Client: The target is DNA ligase from Tetragenococcus muriaticus.

Target sequence: MAEVDSVFKDQTVVLTGKLNHYTRADAKNRIENLGGKVTESVSQSTDIVVAGEDAGSKLTKAQDLNITVWNEDQMVEAFEDSST

Starting binder: SSPVIDALRKSVNEYAEEIKEPLDTVEDYEALYKRIASLLSSIRDELKKEGLSPKARKELKELQKQAIALAMQALKNKREFKKRQQAEEKKRNN

Folding the sequences together gives this model.
């Protein structure tokens, strides 16, 4: 079974705020195609929070839980340079 | 102490040094990214185990953050190497 070797593999990701390059639906689909999971709530099981513009309480919660926070550009870099 | 966490920490530290060195091929950069991605998977497996103490969970989350940052740096390094390689290729084709 071929595994997707990417930073997203088996990572739980929350999207918050407004994205400029992707809709949330498109970002979700791309993350899932790279082996990640997208959820709506930040929890202890969340690995990455992608914070767009006007990110609110989800960003604050991610910081309180010491979760990796990315801006949209970092997410896009991971999309384009992840290999199979 | 926790031998598994100690081993994961050693791996994170080893990749943090390795990533600073220039490599010879795109394949070398890709292999480094894949090894760091595999380390991330191992850290996530440990985070999913039952009975994980709050102290162990905190340490694993710190290692996870470090490994994610290393994976992103590896991707950036691969991208920059490919750009240099493409530029060199065009010069040689004159």
């Amino acid at each position: 079974m071929a595994e997707v070797d990417s930073v997203f593999k088996d990572q739980t990701v929350v999207l918050t705020g407004k994205l400029n390059h992707y809709t949330r639906a498109d970002a979700k689909n791309r993350i899932e195609n790279l082996g990640g999971k997208v959820t709506e709530s930040v929890s202890q099981s969340t690995d990455i929070v992608v914070a767009g513009e006007d990110a609110g309480s989800k960003l604050t919660k991610a910081q309180d839980l010491n979760i990796t926070v990315w801006n949209e550009d970092q997410m896009v870099e991971a999309f384009e340079d992840s290999s199979t | 102490s926790s031998p598994v966490i100690d081993a994961l920490r050693k791996s994170v530290n080893e990749y943090a040094e390795e990533i600073k060195e220039p490599l010879d091929t795109v394949e070398d950069y890709e292999a480094l990214y894949k090894r760091i991605a595999s380390l991330l998977s191992s850290i996530r497996d440990e985070l999913k185990k039952e009975g994980l103490s709050p102290k162990a969970r905190k340490e694993l989350k710190e290692l996870q953050k470090q490994a994610i940052a290393l994976a992103m740096q590896a991707l950036k390094n691969k991208r920059e190497f490919k750009k240099r390689q493409q530029a060199e290729e065009k010069k040689r084709n004159n």

Consultant: All the structures and effects here come from a prediction model and may differ from real binding.

Client: What does K61->N do to the binder?

Consultant: It comes out far behind the starting design in the prediction. K61, on the binder's third helix, hydrogen-bonds to the backbone of target T46. With asparagine, the model cannot place the binder reliably, perhaps because the shorter side chain falls short of that loop.

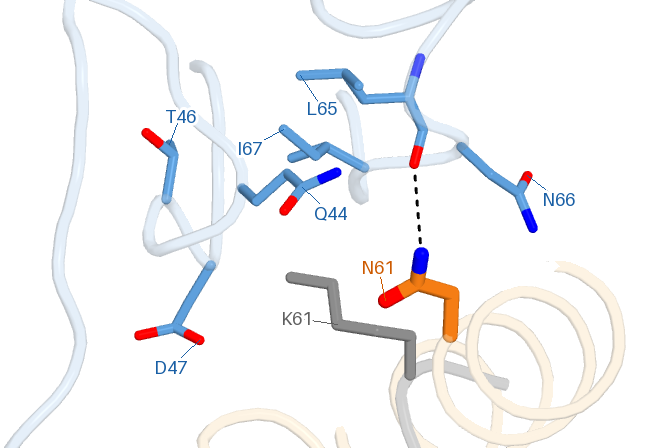
K61->N near target Q44, T46 and N66, with the old side chain gray, the new one orange and target residues blue. Only one of the repeated predictions is pictured each time, with dashes for its possible hydrogen bonds; the discussion ignores those that don't recur across predictions.

Client: And Q64->K, on the same helix?

Consultant: That scores far below the starting design. Glutamine rests against target D47 and hydrogen-bonds to it. Lysine forms a salt bridge instead, but the binder shifts, rearranging its contacts around target D5, S6 and V7. An attractive charge pair evidently does not guarantee a better overall fit.

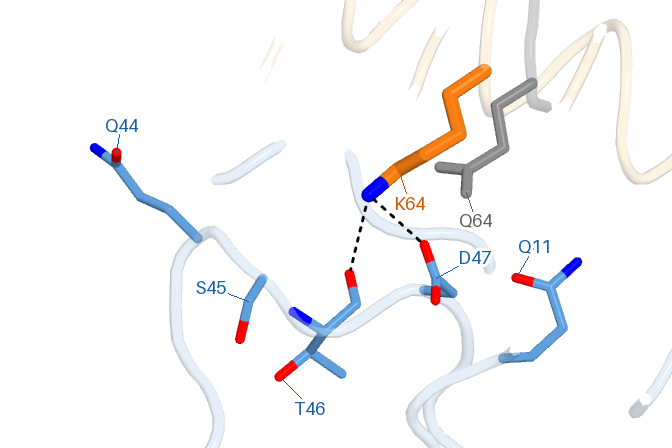
Q64->K beside target D47, T46 and Q11.

Client: How does R79->Y fare?

Consultant: By the model, it is much less likely to bind. Binder R79, further along the third helix, forms salt bridges with target E77 and E80. Tyrosine leaves the binding position uncertain, plausibly because this acidic patch loses its positive partner.

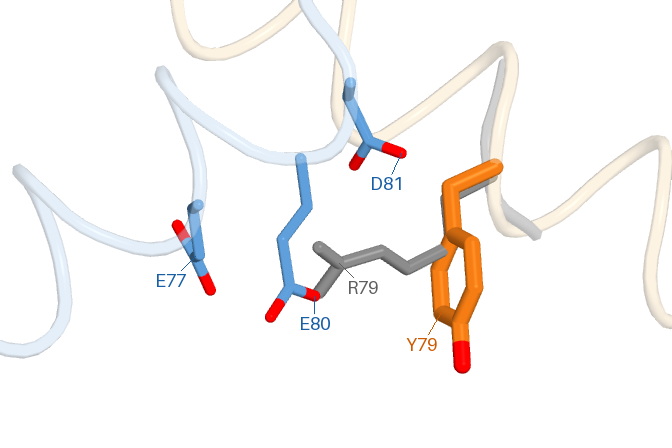
R79->Y, laid onto the earlier design's pose, near target E77, E80 and D81.

Client: What about R44->K, on the second helix?

Consultant: It ranks better and becomes the current lead. Arginine simply lies against target D10. Lysine hydrogen-bonds to the D10 backbone and forms a salt bridge with target D47, so its compact charged tip may fit better between these loops. Binder Y33 also moves its hydrogen bond from the target's V7 backbone to that of S6.

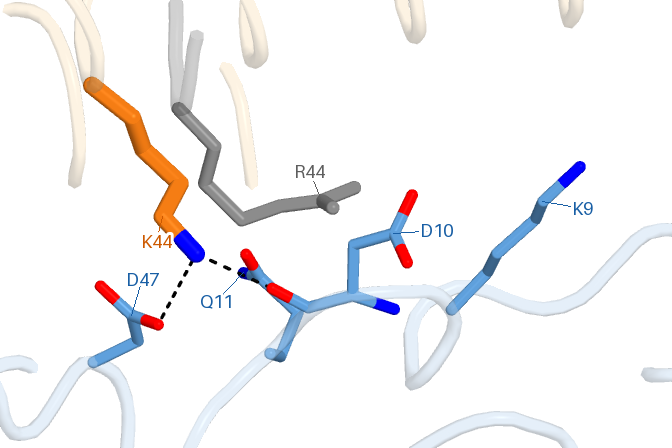
R44->K among target D10, Q11 and D47.

Client: Suppose we add K61->R.

Consultant: The change is predicted to stabilize the complex, and the current lead now carries K44 and R61. Arginine keeps lysine's contacts with target T46 and N66, adds a hydrogen bond to the Q44 backbone and touches I67. Its long reach and broad, hydrogen-donating tip probably suit the backbone oxygens there. The gain comes even though binder E62 and K65 lose their hydrogen bonds to target N66.

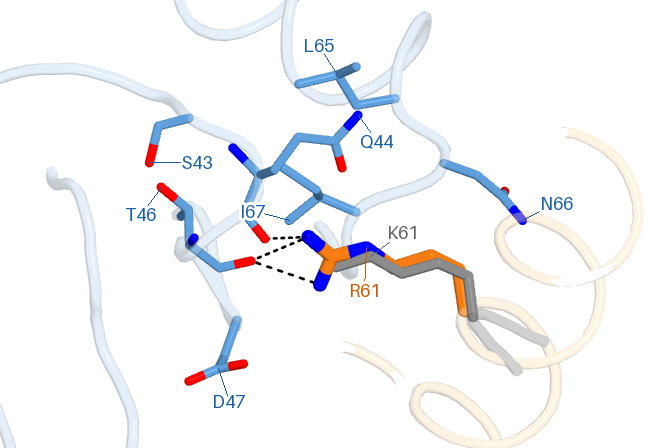
K61->R with target Q44, T46, N66 and I67.

Client: What happens with R57->K + R61->S + K76->R?

Consultant: This candidate falls far behind the current lead in the prediction. Binder position 57 loses its contact with target Q44, and S61 touches only N66, giving up the backbone hydrogen bonds. Binder R76 adds a salt bridge with target D81. I suspect the serine, but the changes are not separated.

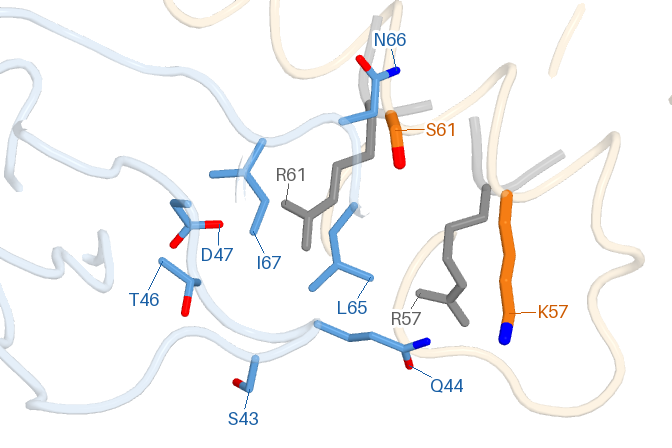
R61->S and R57->K near target Q44, T46 and N66.

Client: And R61->N alone?

Consultant: It ranks far worse. Asparagine stays against target N66 but loses I67 and the backbone hydrogen bonds to Q44 and T46. Binder K65 regains its bond to N66, apparently a poor substitute. Being polar seems insufficient at 61 without length or charge.

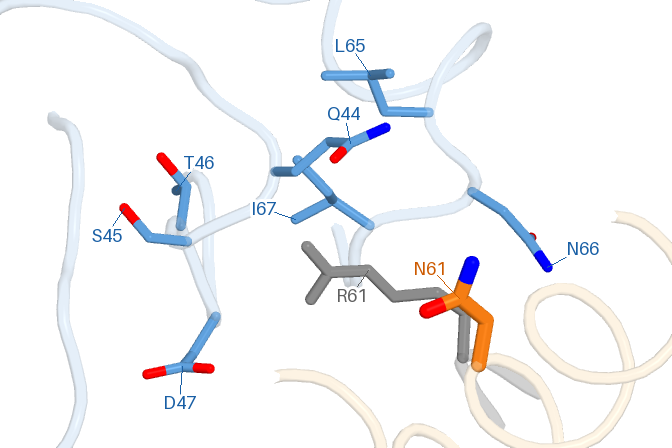
R61->N beside target Q44, T46, N66 and I67.

Client: How about Y33->H + K34->N + I68->R?

Consultant: Together they are predicted to destabilize the complex greatly. On the binder's second helix, H33 only grazes target D5 and loses the S6 hydrogen bond, while N34 gives up salt bridges with target E3 and D5. Binder R68 hydrogen-bonds to target Q11 and T68, but brings a charge against hydrophobic I48 and W70. Any of these could contribute.

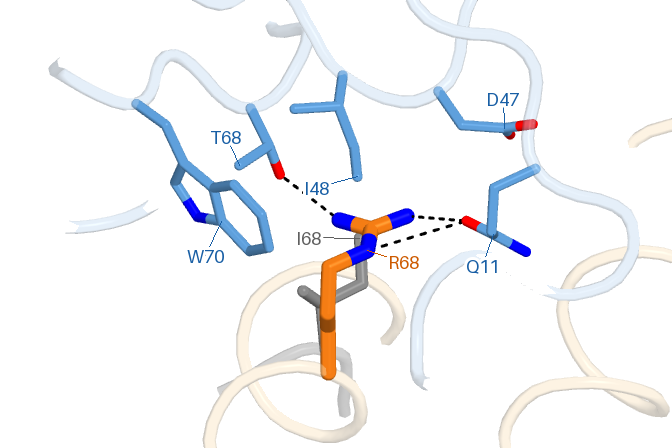
I68->R among target Q11, I48, T68 and W70.

Client: What comes of E21->K + Y33->F + K65->S?

Consultant: It scores above the current lead and replaces it, with all three changes carried forward. Binder F33 lies against target D5 and S6, without tyrosine's hydrogen bond. Binder position 21, in a loop, makes no lasting contact either way, and 65 only brushes target T68 before and after. Binder K34 even loses its salt bridges. The contacts do not explain the gain, and no single change can take the credit.

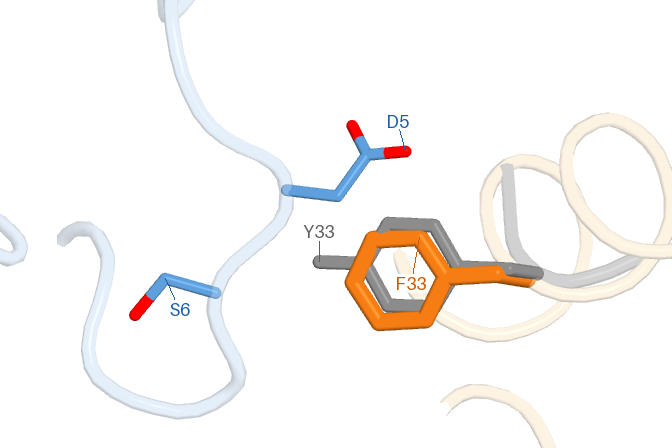
Y33->F next to target D5 and S6.

Client: Does I68->L matter?

Consultant: It ranks about level, so I68 stays. Leucine keeps the contacts with target I48 and T68 but loses W70. This patch seems to accept either similarly sized hydrophobic side chain.

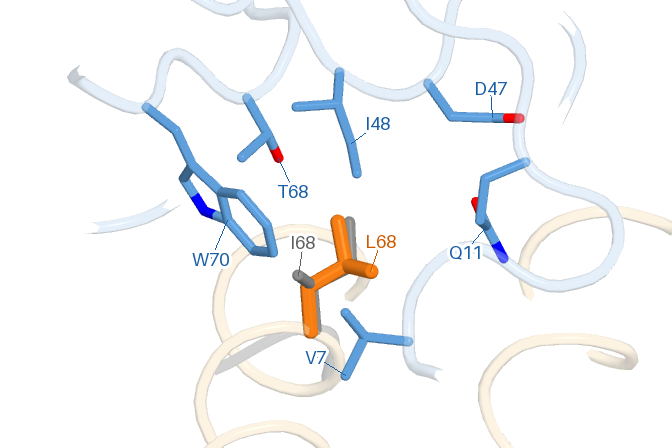
I68->L by target I48, T68 and W70.

Client: And R79->K?

Consultant: The prediction hardly moves, and R79 is kept. In the current lead, that arginine forms a salt bridge with target D81, and lysine does likewise. Given the tyrosine result, positive charge is probably what counts here.

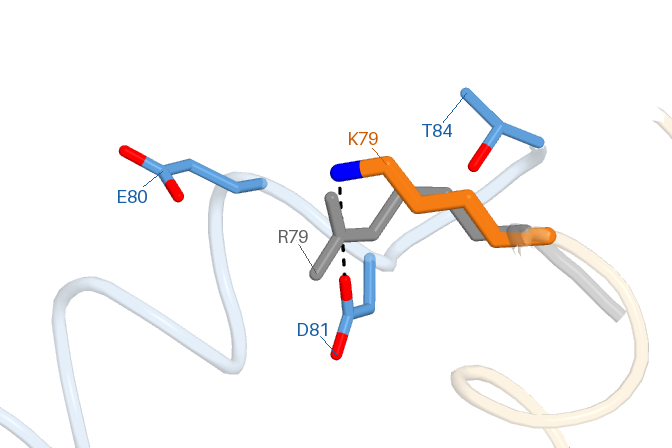
R79->K near target E80, D81 and T84.

Client: What about K44->N + R57->Y + L75->R?

Consultant: This candidate scores about the same and is not adopted. Binder N44 trades its target D10 and D47 contacts for a hydrogen bond to Q11. Binder Y57 moves from target Q44 to L65, bonding to its backbone. Binder R75 forms a salt bridge and a backbone hydrogen bond with target D5, where leucine merely touched D5 and S6. Gains and losses may cancel.

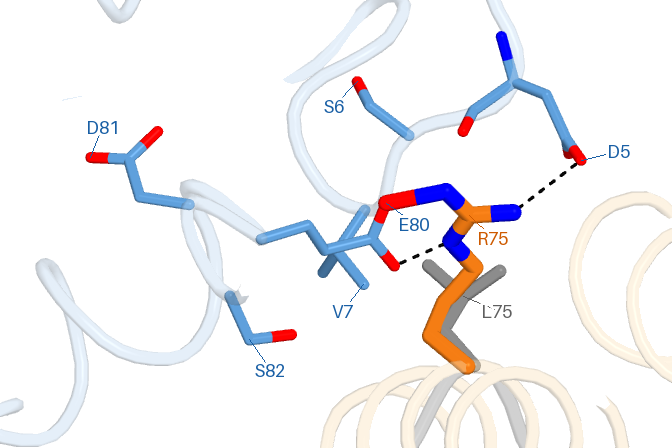
L75->R near target D5, S6 and D81.

Client: Does L40->I make a difference?

Consultant: Essentially none in the prediction, so L40 remains. This second-helix leucine has no lasting target contact in the current lead, and isoleucine only skims target Q11. The position seems peripheral.

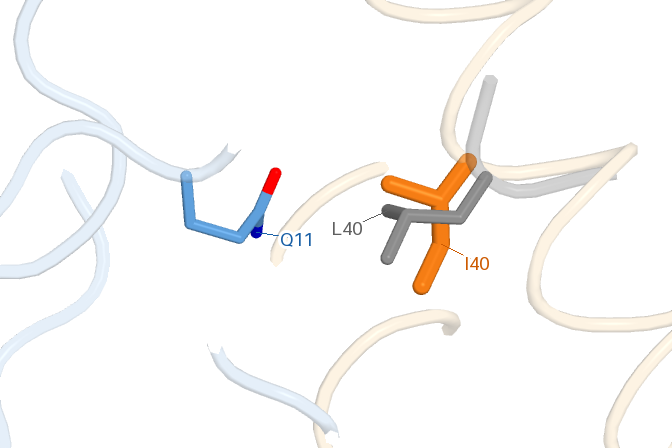
L40->I beside target Q11.

Client: How does F33->R + R61->I + K76->I do?

Consultant: The model finds it far less likely to bind. It yields no dependable placement, so new contacts cannot be read. The changes remove the binder's ring against target D5 and S6, the side chain bonding to the Q44 and T46 backbone, and the charge paired with E77. Isoleucine's side chain cannot hydrogen-bond, making 61 a plausible but unproven cause.

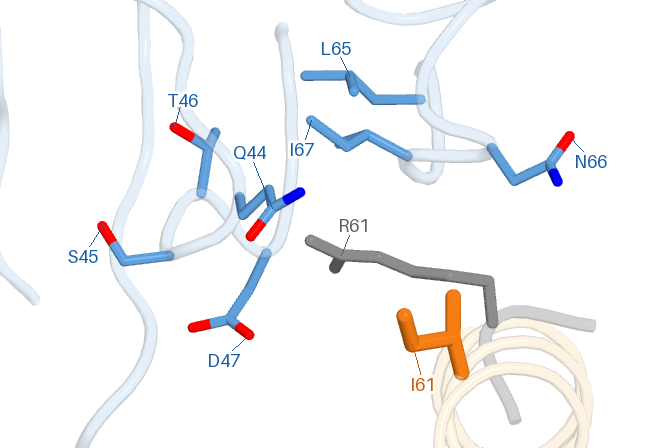
R61->I near target Q44, T46 and N66.

Client: And K44->R + K58->W + L75->V?

Consultant: It comes out roughly even in the prediction, leaving the current lead in place. Binder R44 touches target D10 and D47 and hydrogen-bonds to Q11, but lacks lysine's salt bridge. Binder W58 leans on target N66, which lysine scarcely reached, and V75 moves from target D5 and S6 to D81. Since lysine beat arginine at 44 earlier, the other changes may be compensating.

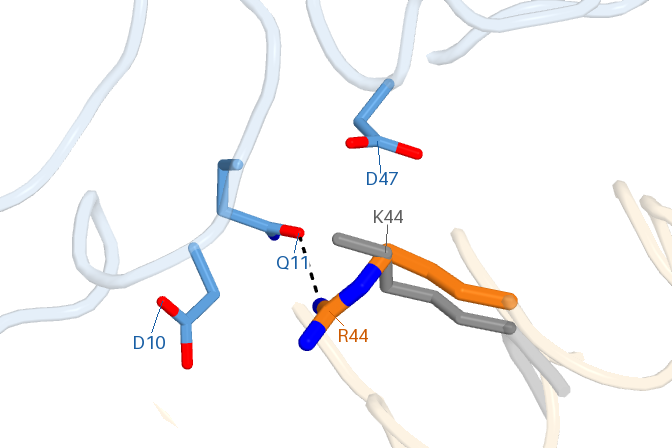
K44->R among target D10, Q11 and D47.

Client: What does K82->H do?

Consultant: It ranks much the same and is not kept. Binder K82 has only a glancing contact with target T84, and histidine has no persistent one, so little seems at stake.

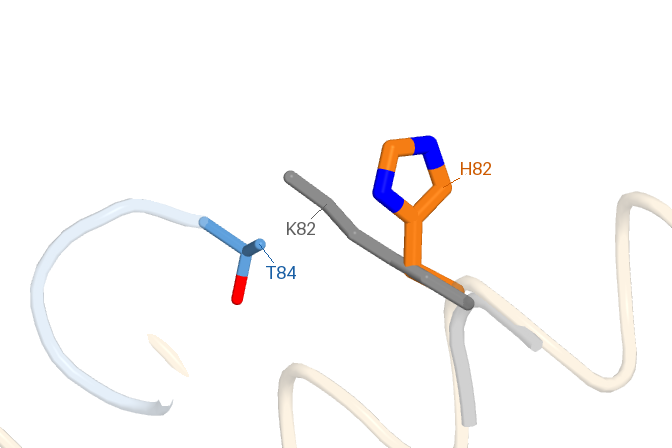
K82->H near target T84.

Client: What about I68->V + M72->R + R79->S?

Consultant: That scores far below the current lead. The binder shifts: V68 leaves target I48, T68 and W70 for D5, S6 and D81, while R72 keeps target V7 and meets K9, but loses methionine's contacts with W70, E77 and A78. Binder S79 gives up the target D81 salt bridge and hydrogen-bonds to D47. Weakening the hydrophobic center and removing a charge together may dislodge the helix.

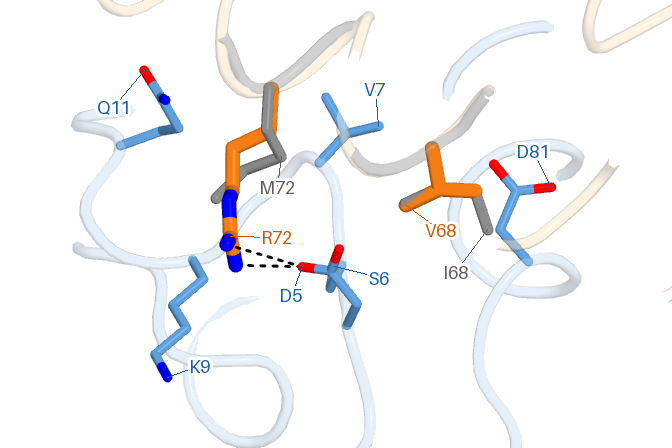
M72->R and I68->V, with the old binder laid onto the new pose, near target D5, V7, K9 and D81.

Client: And R57->Q + R61->P + R79->Y?

Consultant: It ranks far worse. Binder Q57 loses target Q44, P61 retains only a faint contact with target N66, and Y79 brushes target E80 and D81 without a salt bridge. Proline cannot replace arginine's hydrogen bonds and may strain the helix. Tyrosine at 79 already fared badly alone, so the blame may be shared.

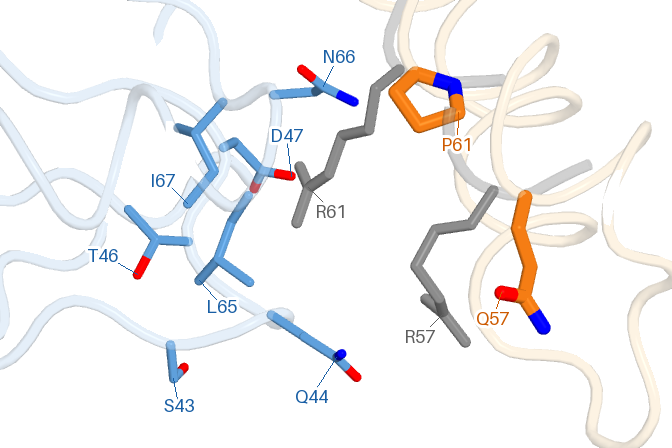
R61->P and R57->Q near target Q44, T46 and N66.

Client: Which design is best overall?

Consultant: The one carrying E21->K + Y33->F + R44->K + K61->R + K65->S. It ranks far better than the starting design, and its predicted interface is confident.

Final sequence: SSPVIDALRKSVNEYAEEIKKPLDTVEDYEALFKRIASLLSSIKDELKKEGLSPKARKELRELQSQAIALAMQALKNKREFKKRQQAEEKKRNN

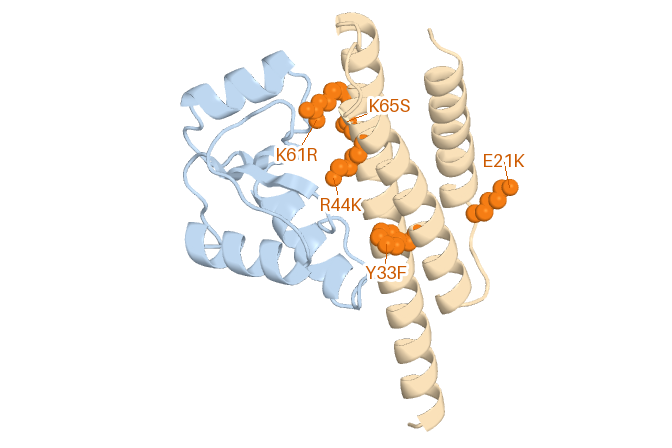
The whole final complex, with the target pale blue, the binder pale orange and side chains that differ from the start as orange spheres.

Client: So what does this target want from a binder?

Consultant: The predictions favor a hydrophobic center flanked by long, positive side chains. Binder 61 does best as arginine, reaching the backbone of target Q44 and T46. Lysine at binder 44 and glutamine at 64 engage target D47, and arginine or lysine at 79 meets the acidic stretch around target D81.

In the center, isoleucine or leucine at binder 68 covers target I48, and binder M72 lies against target V7, W70 and A78. Binder F33 and L75 sit by target D5 and S6, while binder K76 and K78 pair with target E77 and D5, though the importance of each is not isolated. Binder positions 40 and 82 tolerate the changes tried.

The predictions argue against short or uncharged residues at binder 61, lysine at 64 and tyrosine at 79. Arginine at 68 or 72 also looks risky, although it appears only alongside other changes. Even on this acidic surface, added positive charge seems to help only where it fits.